# Engineering a minibinder against intraflagellar transport protein 80 homolog

The target is intraflagellar transport protein 80 homolog.

Target sequence: MVQTLAWNDTSNLLCGIQDTRFTVWYYPNTVYVDKDLLTRTLYEKDASDFSKNPQIVHFVGNQITIRRADGSLIHVNISPYPVILHEYVSSSKWEDAVRLCRFVKDQTMWACLAAMAVANKDMATAEIAYASIGEIDKVQYINSIKDLPSKESRMAHMLLFSGNMQEAETLLLQTGLIYQAIQVNINLYNWDR

Starting binder sequence: YIIQVLEYMKKNVDDEDDKKILKKIIKALKNGDDISELIKELEKSDSDFSEIVVSILKLLLKK

In silico complex, binder last:
């Protein structure tokens, strides 16, 4: 059962506590892009010492503040690199995003970049990121669609690559947490009609 | 926030020369010094470390 959730103040990072696990999803939208990457694009930590009914107060920058049952605060610092990666991607600075991932040398960062690149249809970056996490079949597929002569054909194949959305929704419903968080994020961008 | 990012980078870098560069930048930022000369010096370097440091500084300093 999910005890508490919070979104990052600037980026689509989500953190939550469920029972004795503290989880940060660096890119929850991964579930709609490549469900195989969902568990590779997160950070988990044992939360057994957070108390019985912890509450996340806020998630600002790379710091998560948690209130214990006795009112005391715990400050958890996570890697700042996923937030920086989000900023590069949102600015379409794909070369800087690749440079960051090469510097960090973390397969979790590469998995996040792969999902982000596919979601934004940047096939060159997606190829590099999938190669870095050892997904040879996906690299070969991306190479085949890179050689297609029209943008429309390349985009259609990228949508087919992501065409496991029904399976991704099933996984989200099984966890409950990611689907609710993604739905809330969509609603925030869908203000009054 | 930039100082916190640079401190994290310094903690996680193995190369002593890279740590010295990060210490220099952190000290300048804490003192309120102009770091434009440090950025120019890093831009002249061909190292992968210098390139990522410049990119992060430009990203975080532009607001």

All structures and binding changes described here are computational predictions, unconfirmed by measurement.

## Mutant 1: Tyr8Trp

Tyr8, in the binder's helix 1, rests against target Ser79, Pro80 and Tyr81. Engineered into the starting design, Tyr8Trp is predicted to tighten binding, and the mutant becomes the current lead.

Trp8 keeps those contacts, reaches target Ile78 and makes a backbone hydrogen bond to target Tyr81. Binder Met9 and Asn12 also gain hydrogen bonds to that tyrosine. The larger ring may help seat helix 1 in this sequence context.

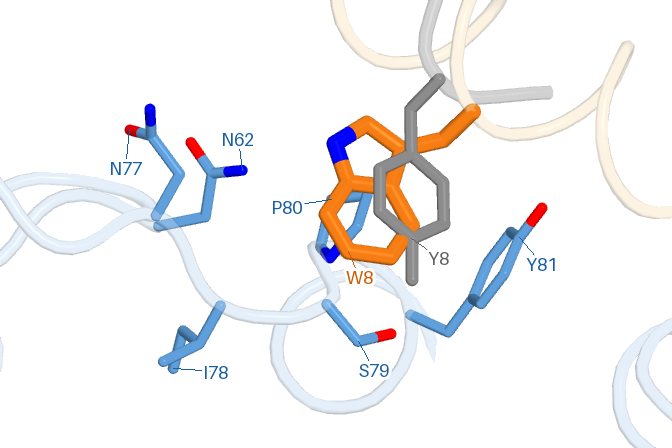
Tyr8Trp, with the old side chain in gray, the new one in orange and target residues, including Ile78, Ser79, Pro80 and Tyr81, in blue. Each close-up shows one of several predicted models, with close polar atoms joined by dashes; a bond that most other predictions lack is treated as absent in the text.

## Mutant 2: Trp8Gln, Asn12Met, Lys62Gln

Binder Trp8 covers target Ile78 through Tyr81, and nearby Asn12 touches target Tyr81 and Phe103. Binder Lys62, in helix 4, has no steady partner. Here the three mutations sharply lower predicted binding, and the lead is unchanged.

No reliable bound structure emerges. Losing both an aromatic ring and the Asn12 hydrogen bond could unseat helix 1, although the effects cannot be separated.

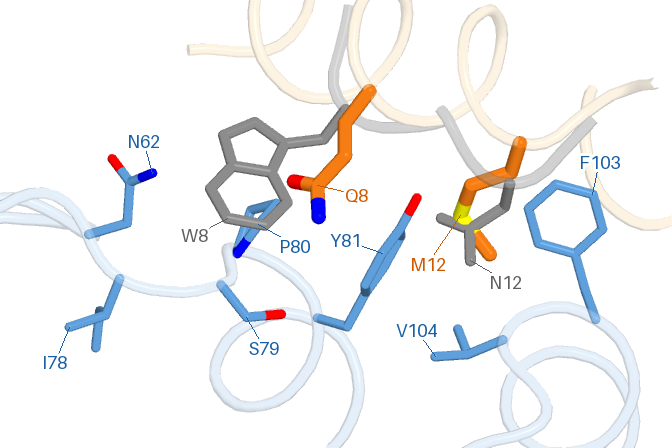
Trp8Gln and Asn12Met, with target Ile78 through Tyr81, Phe103 and Val104.

## Mutant 3: Asp34Ser, Asp48Glu, Glu51Leu

In binder helix 4, Glu51 forms a salt bridge with target Arg99, which Asp48 only grazes. Asp34, in a binder loop, makes no lasting contact. For predicted binding, the combination is beneficial, and all three mutations join the lead.

Glu48 takes over the salt bridge while Leu51 lies against the same arginine; Ser34 stays uninvolved. Glutamate's extra methylene plausibly supplies the reach, and leucine suits the arginine's aliphatic stem, but neither mutation is tested alone.

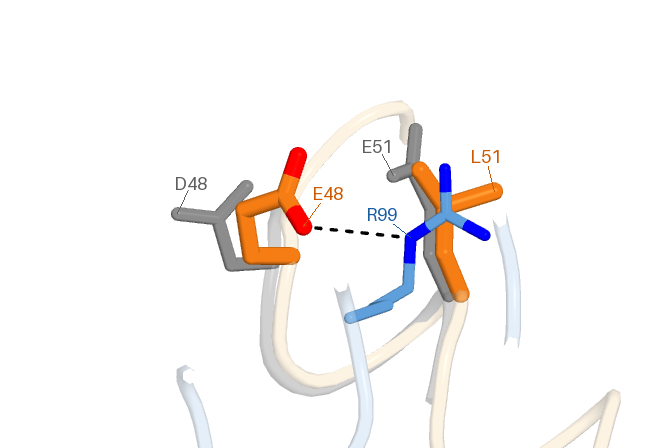
Glu51Leu and Asp48Glu beside target Arg99.

## Mutant 4: Trp8Met, Ile52Tyr

Binder Trp8 lies over target Ile78 through Tyr81, while Ile52, in helix 4, nestles against target Arg99, Leu100 and Phe103. With both mutations tried, binding drops steeply, per the model, and neither is kept.

The binder's placement becomes uncertain. Methionine lacks tryptophan's flat face, and tyrosine may be too bulky for the space isoleucine occupies.

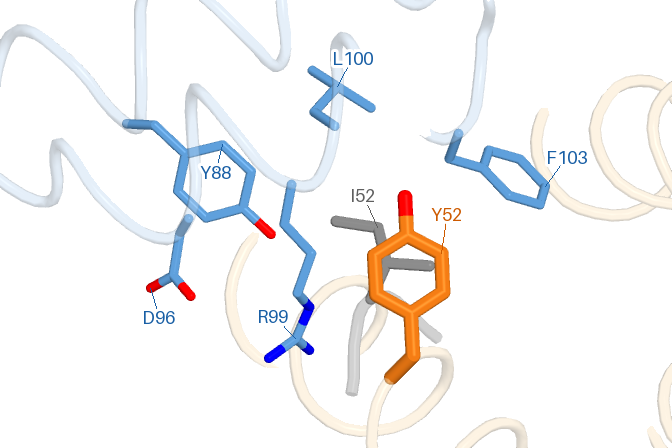
Ile52Tyr among target Tyr88, Asp96, Arg99, Leu100 and Phe103.

## Mutant 5: Met9Glu, Ile56Trp

Met9, in binder helix 1, touches target Tyr81 and Phe103. Ile56, in helix 4, makes a backbone hydrogen bond to target Tyr88. Introduce these mutations and the result is a large decline in predicted binding, so the lead stands.

The model settles on no convincing complex. A carboxylate beside two aromatic rings is probably costly to desolvate, and tryptophan may crowd the interface.

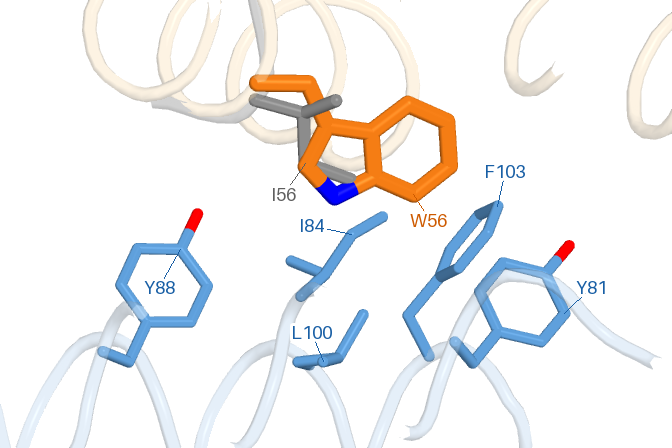
Ile56Trp with target Tyr81, Ile84, Tyr88, Leu100 and Phe103.

## Mutant 6: Asn12Met, Ile52Glu

Binder Asn12 hydrogen-bonds to target Tyr81 and the backbone of target Val104, and binder Ile52 meets target Arg99, Leu100 and Phe103. Engineered into the current lead, the pair greatly loosens predicted binding and is discarded.

No dependable contacts can be assigned. Methionine cannot replace the amide's hydrogen bonds, and burying glutamate against hydrophobic residues may cost more than the nearby arginine repays.

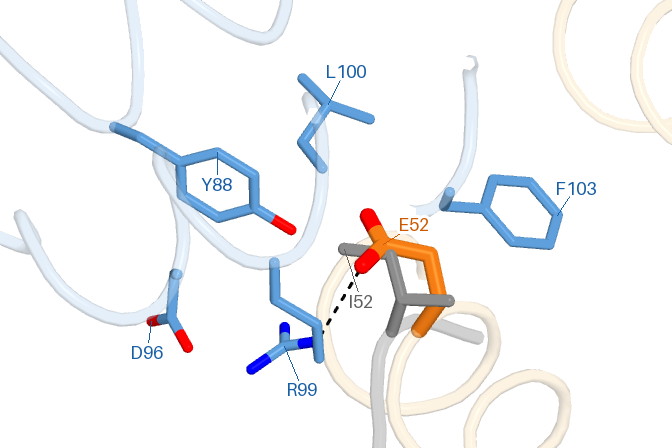
Ile52Glu near target Arg99, Leu100 and Phe103.

## Mutant 7: Leu51Met, Lys63Glu

Binder Leu51 leans on target Arg99, and the binder's terminal Lys63 forms a salt bridge with target Glu87. Here the mutations keep predicted binding about steady, and the lead is retained.

Met51 still touches the arginine, whereas Glu63 has no stable partner. Either nonpolar chain seems acceptable at position 51, and the terminal salt bridge appears dispensable, unless the two effects cancel.

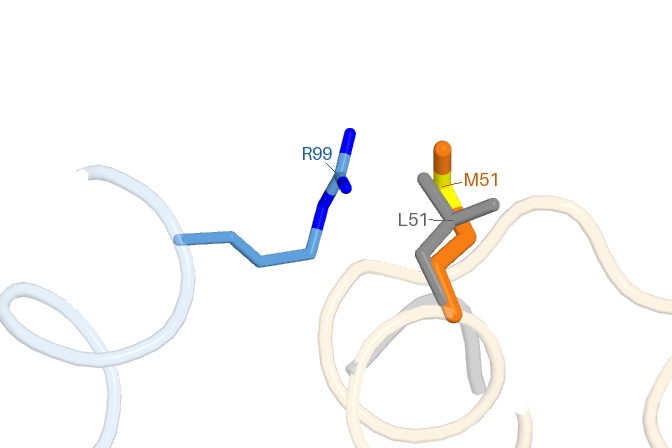
Leu51Met beside target Arg99.

## Mutant 8: Leu51Phe, Ile52Val

Binder Leu51 and Ile52 both touch target Arg99, with Ile52 also reaching target Leu100 and Phe103. For modelled binding, this pair is detrimental, and it is set aside.

Phe51 adds a contact with target Asp96, and Val52 keeps isoleucine's partners. However, binder Trp8, Met9 and Asn12 lose their hydrogen bonds to target Tyr81. Repacking helix 4 may shift the binder enough to disturb helix 1.

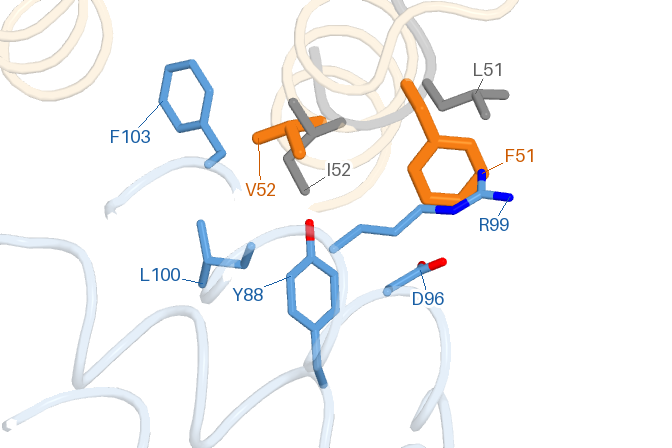
Ile52Val and Leu51Phe with target Asp96, Arg99, Leu100 and Phe103.

## Mutant 9: Leu51Asp, Ile52Trp, Ser55Ala

Binder Leu51 and Ile52 sit against target Arg99, and Ser55, a turn along helix 4, hydrogen-bonds to target Tyr88 and Asp96. When the three mutations are tried, computed binding drops sharply, leaving the lead in place.

Asp51 disengages, and Ala55, lacking a hydroxyl, merely brushes target Tyr88. Trp52 adds that tyrosine to its contacts, but binder Glu48 loses its salt bridge, Ile56 its backbone hydrogen bond, and Val5 its contact with target Ile84. The large ring may wedge the surfaces apart, compounding the other losses.

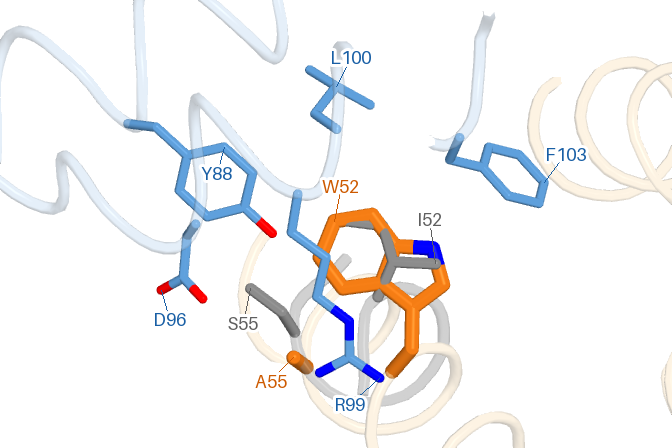
Ile52Trp and Ser55Ala with target Tyr88, Asp96, Arg99, Leu100 and Phe103.

## Mutant 10: Tyr1Trp, Val13Ala, Ile52Lys

Binder Tyr1 touches target Gly61 and Asn62. Binder Val13, in the loop after helix 1, shares target Phe103 with Ile52. Introduce the three mutations and a large decline in binding is predicted, so none is adopted.

The complex cannot be modelled with confidence. Lys52 would put a positive charge beside target Arg99 and a hydrophobic patch, a likely penalty, though the other mutations may contribute.

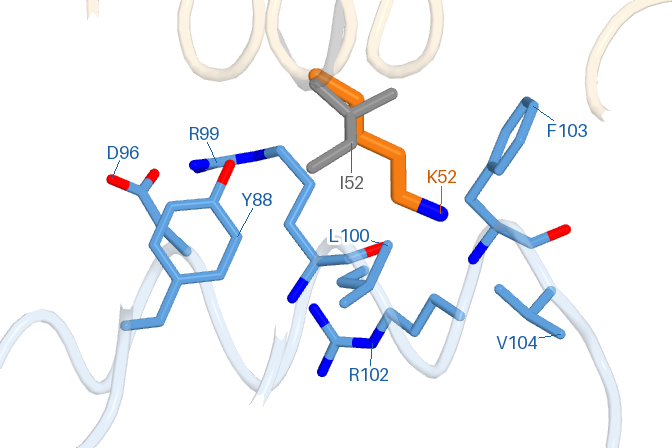
Ile52Lys, laid onto the earlier design's pose, with target Arg99, Leu100, Arg102 and Phe103.

## Mutant 11: Trp8His, Val13Ile, Ile52Val

Binder Trp8 spans target Ile78 through Tyr81, while binder Val13 and Ile52 both contact target Phe103. Built into the current lead, these mutations loosen predicted binding and are dropped.

His8 hydrogen-bonds to target Tyr81 but gives up target Ile78 and Ser79. Ile13 keeps its partner, and Val52 loses target Leu100. Binder Tyr1 gains target Pro80 and Val83, yet binder Met9 and Asn12 lose their hydrogen bonds to target Tyr81. As in mutant 8, disruption around that tyrosine may explain the decline.

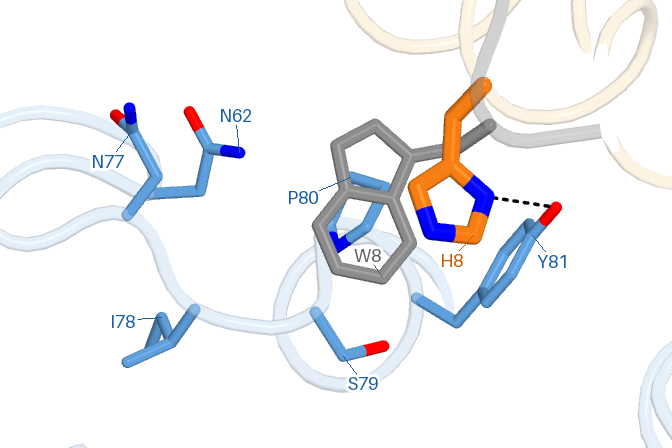
Trp8His with target Ile78, Ser79, Pro80 and Tyr81.

## Mutant 12: Val5Arg, Phe49Ala, Leu59Arg

Val5, in binder helix 1, contacts target Pro80 and Ile84. In helix 4, Phe49 skims target Phe103, and Leu59 rests on target Glu87 and Tyr88. Here the mutations greatly lower expected binding, and the lead stays.

No clear binding arrangement is found. Two long, charged side chains probably fit poorly where nonpolar ones sat, and removing Phe49 might also weaken the binder's own fold.

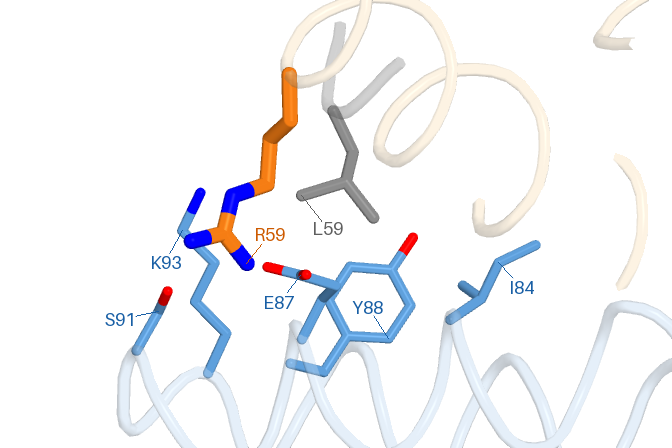
Leu59Arg, superimposed on the earlier design's pose, with target Ile84, Glu87, Tyr88 and Lys93.

## Mutant 13: Trp8Tyr

Binder Trp8, which contacts target Ile78 through Tyr81, reverts to tyrosine. For predicted binding, the mutation is roughly neutral, and the lead keeps tryptophan.

Tyr8 touches target Ser79 and Pro80 and retains the backbone hydrogen bond to target Tyr81, which the starting design lacks. Tryptophan's advantage in mutant 1 thus seems to depend on context, perhaps because the mutations adopted since also help position the binder.

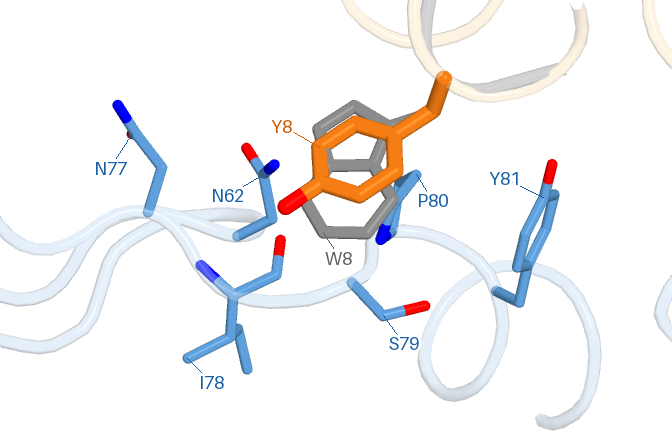
Trp8Tyr with target Ile78, Ser79, Pro80 and Tyr81.

## Mutant 14: Ile2Pro, Ile52Val

Ile2, at the start of binder helix 1, has no regular target contact; binder Ile52 touches target Arg99, Leu100 and Phe103. With this pair tried, binding rises, per the model, and both mutations enter the lead.

The contacts do not explain the gain: Pro2 has no partner, Val52 loses target Leu100, and binder Trp8 no longer presses against target Tyr81. Proline can suit a helix's first turn, which may help. Since Val52 also appears in two mutants predicted to bind less well, it seems tolerated, with no separate evidence of benefit.

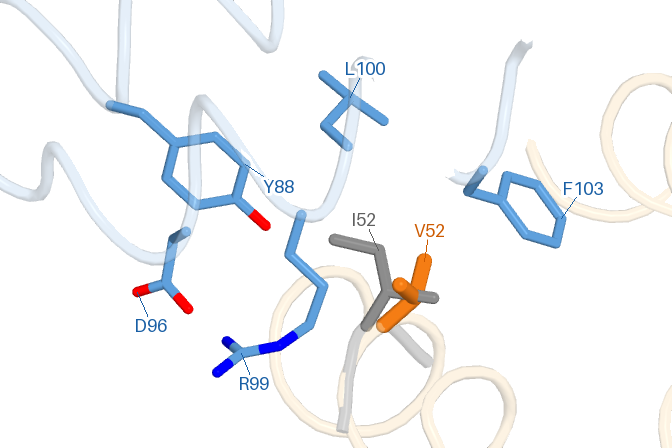
Ile52Val with target Arg99, Leu100 and Phe103.

## Mutant 15: Tyr1Val, Gln4Leu, Met9Trp

Binder Tyr1 lies against target Asn62, which Gln4 of helix 1 lightly touches. Binder Met9 contacts target Tyr81 and Phe103. Introduce these mutations and modelled binding declines steeply, so the lead is unchanged.

The bound geometry is unresolved. Rigid tryptophan may not fit where flexible methionine adapts to two rings, although this mutation is not isolated.

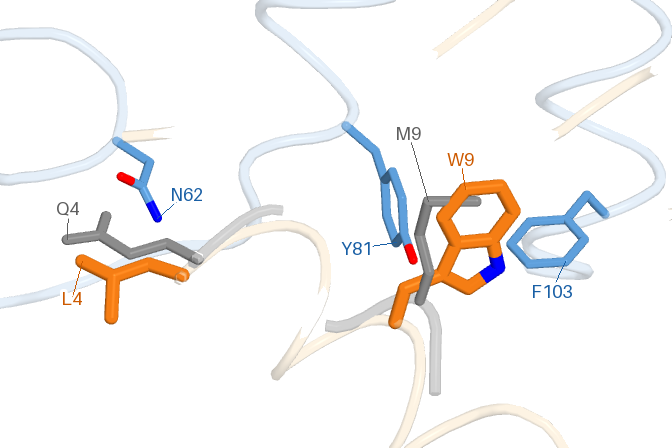
Met9Trp and Gln4Leu, overlaid on the earlier design's pose, with target Asn62, Tyr81 and Phe103.

## Mutant 16: Tyr1Arg, Glu37Arg, Lys40Arg

Binder Tyr1 touches target Asn62, while Glu37 and Lys40, in binder helix 3, make no persistent target contact. Engineered into the current lead, the mutations tighten predicted binding, and all are carried forward.

None of the arginines steadily engages the target, and binder Val5 loses target Ile84, so the contacts offer no explanation. An indirect effect of surface charge is possible.

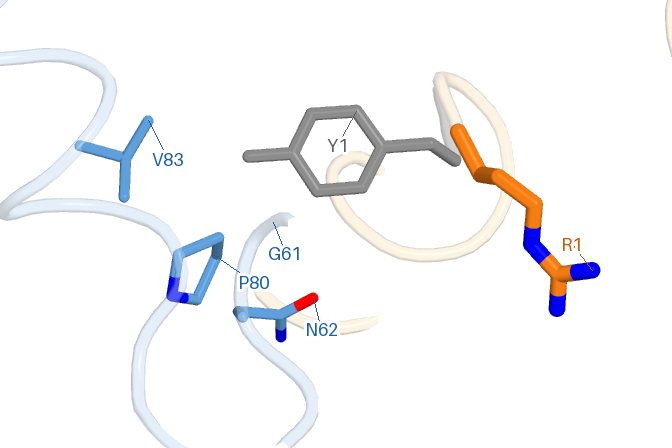
Tyr1Arg with target Gly61, Asn62, Pro80 and Val83.

## Mutant 17: Ala28Lys, Lys63Gln

Ala28, in binder helix 2, has no steady target partner, and binder Lys63 pairs with target Glu87. Here the mutations sharply lower predicted binding, and neither is kept.

No trustworthy complex results. The salt bridge alone is an unlikely cause, because mutant 7 loses it with little change. Lys28 may instead disturb the binder's fold, but this remains conjecture.

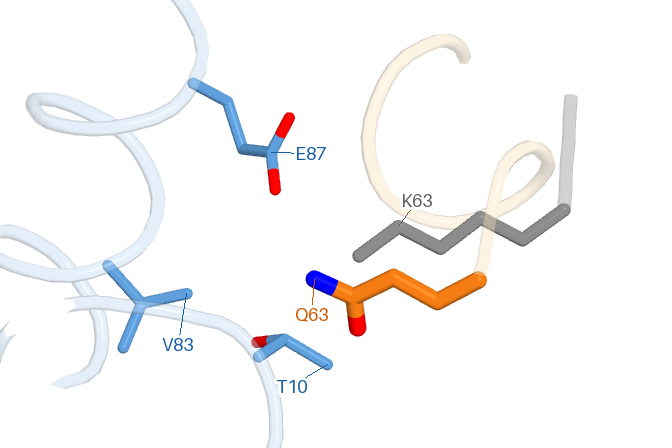
Lys63Gln with target Thr10, Val83 and Glu87.

## The resulting design and the target's preferences

Mutant 16 is the best design overall, with far better predicted binding than the start and a confidently modelled interface. It carries Tyr1Arg, Ile2Pro, Tyr8Trp, Asp34Ser, Glu37Arg, Lys40Arg, Asp48Glu, Glu51Leu and Ile52Val.

Final binder sequence: RPIQVLEWMKKNVDDEDDKKILKKIIKALKNGDSISRLIRELEKSDSEFSLVVVSILKLLLKK

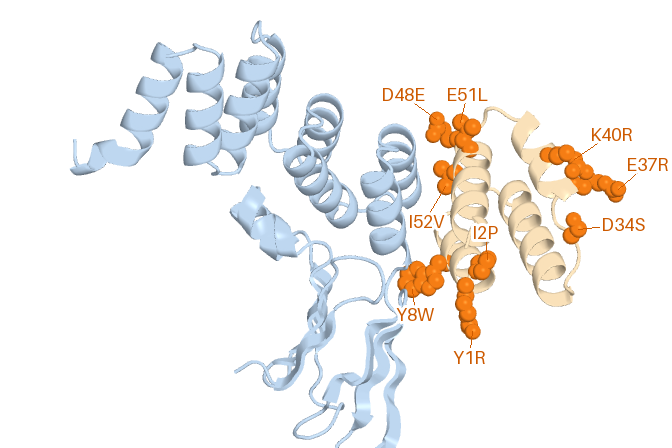
The final complex, with the target in pale blue, the binder in pale orange and side chains that differ from the start as orange spheres.

Binder helices 1 and 4 carry the interface. Along helix 1 and the following loop, the predictions favor tryptophan or tyrosine at position 8, over target Ser79 and Pro80, and flexible Met9 and hydrogen-bonding Asn12 against target Tyr81 and Phe103. Small nonpolar Val5 and Val13 flank this group.

On helix 4, they favor Glu48 and a leucine or methionine at position 51 to engage target Arg99, and a compact isoleucine or valine at position 52 against target Phe103. Binder Ser55 supplies a small hydroxyl for target Tyr88 and Asp96, while aliphatic Ile56 and Leu59 cover target Ile84.

The predictions disfavor charged or large aromatic residues at binder positions 9 and 52, nonaromatic residues at 8, methionine at 12, extra bulk at 56 and arginine at 5 or 59. These warnings come from combined mutations, so each is provisional. More broadly, they favor preserving the hydrogen bonds to target Tyr81 and Tyr88 over adding contacts at their expense.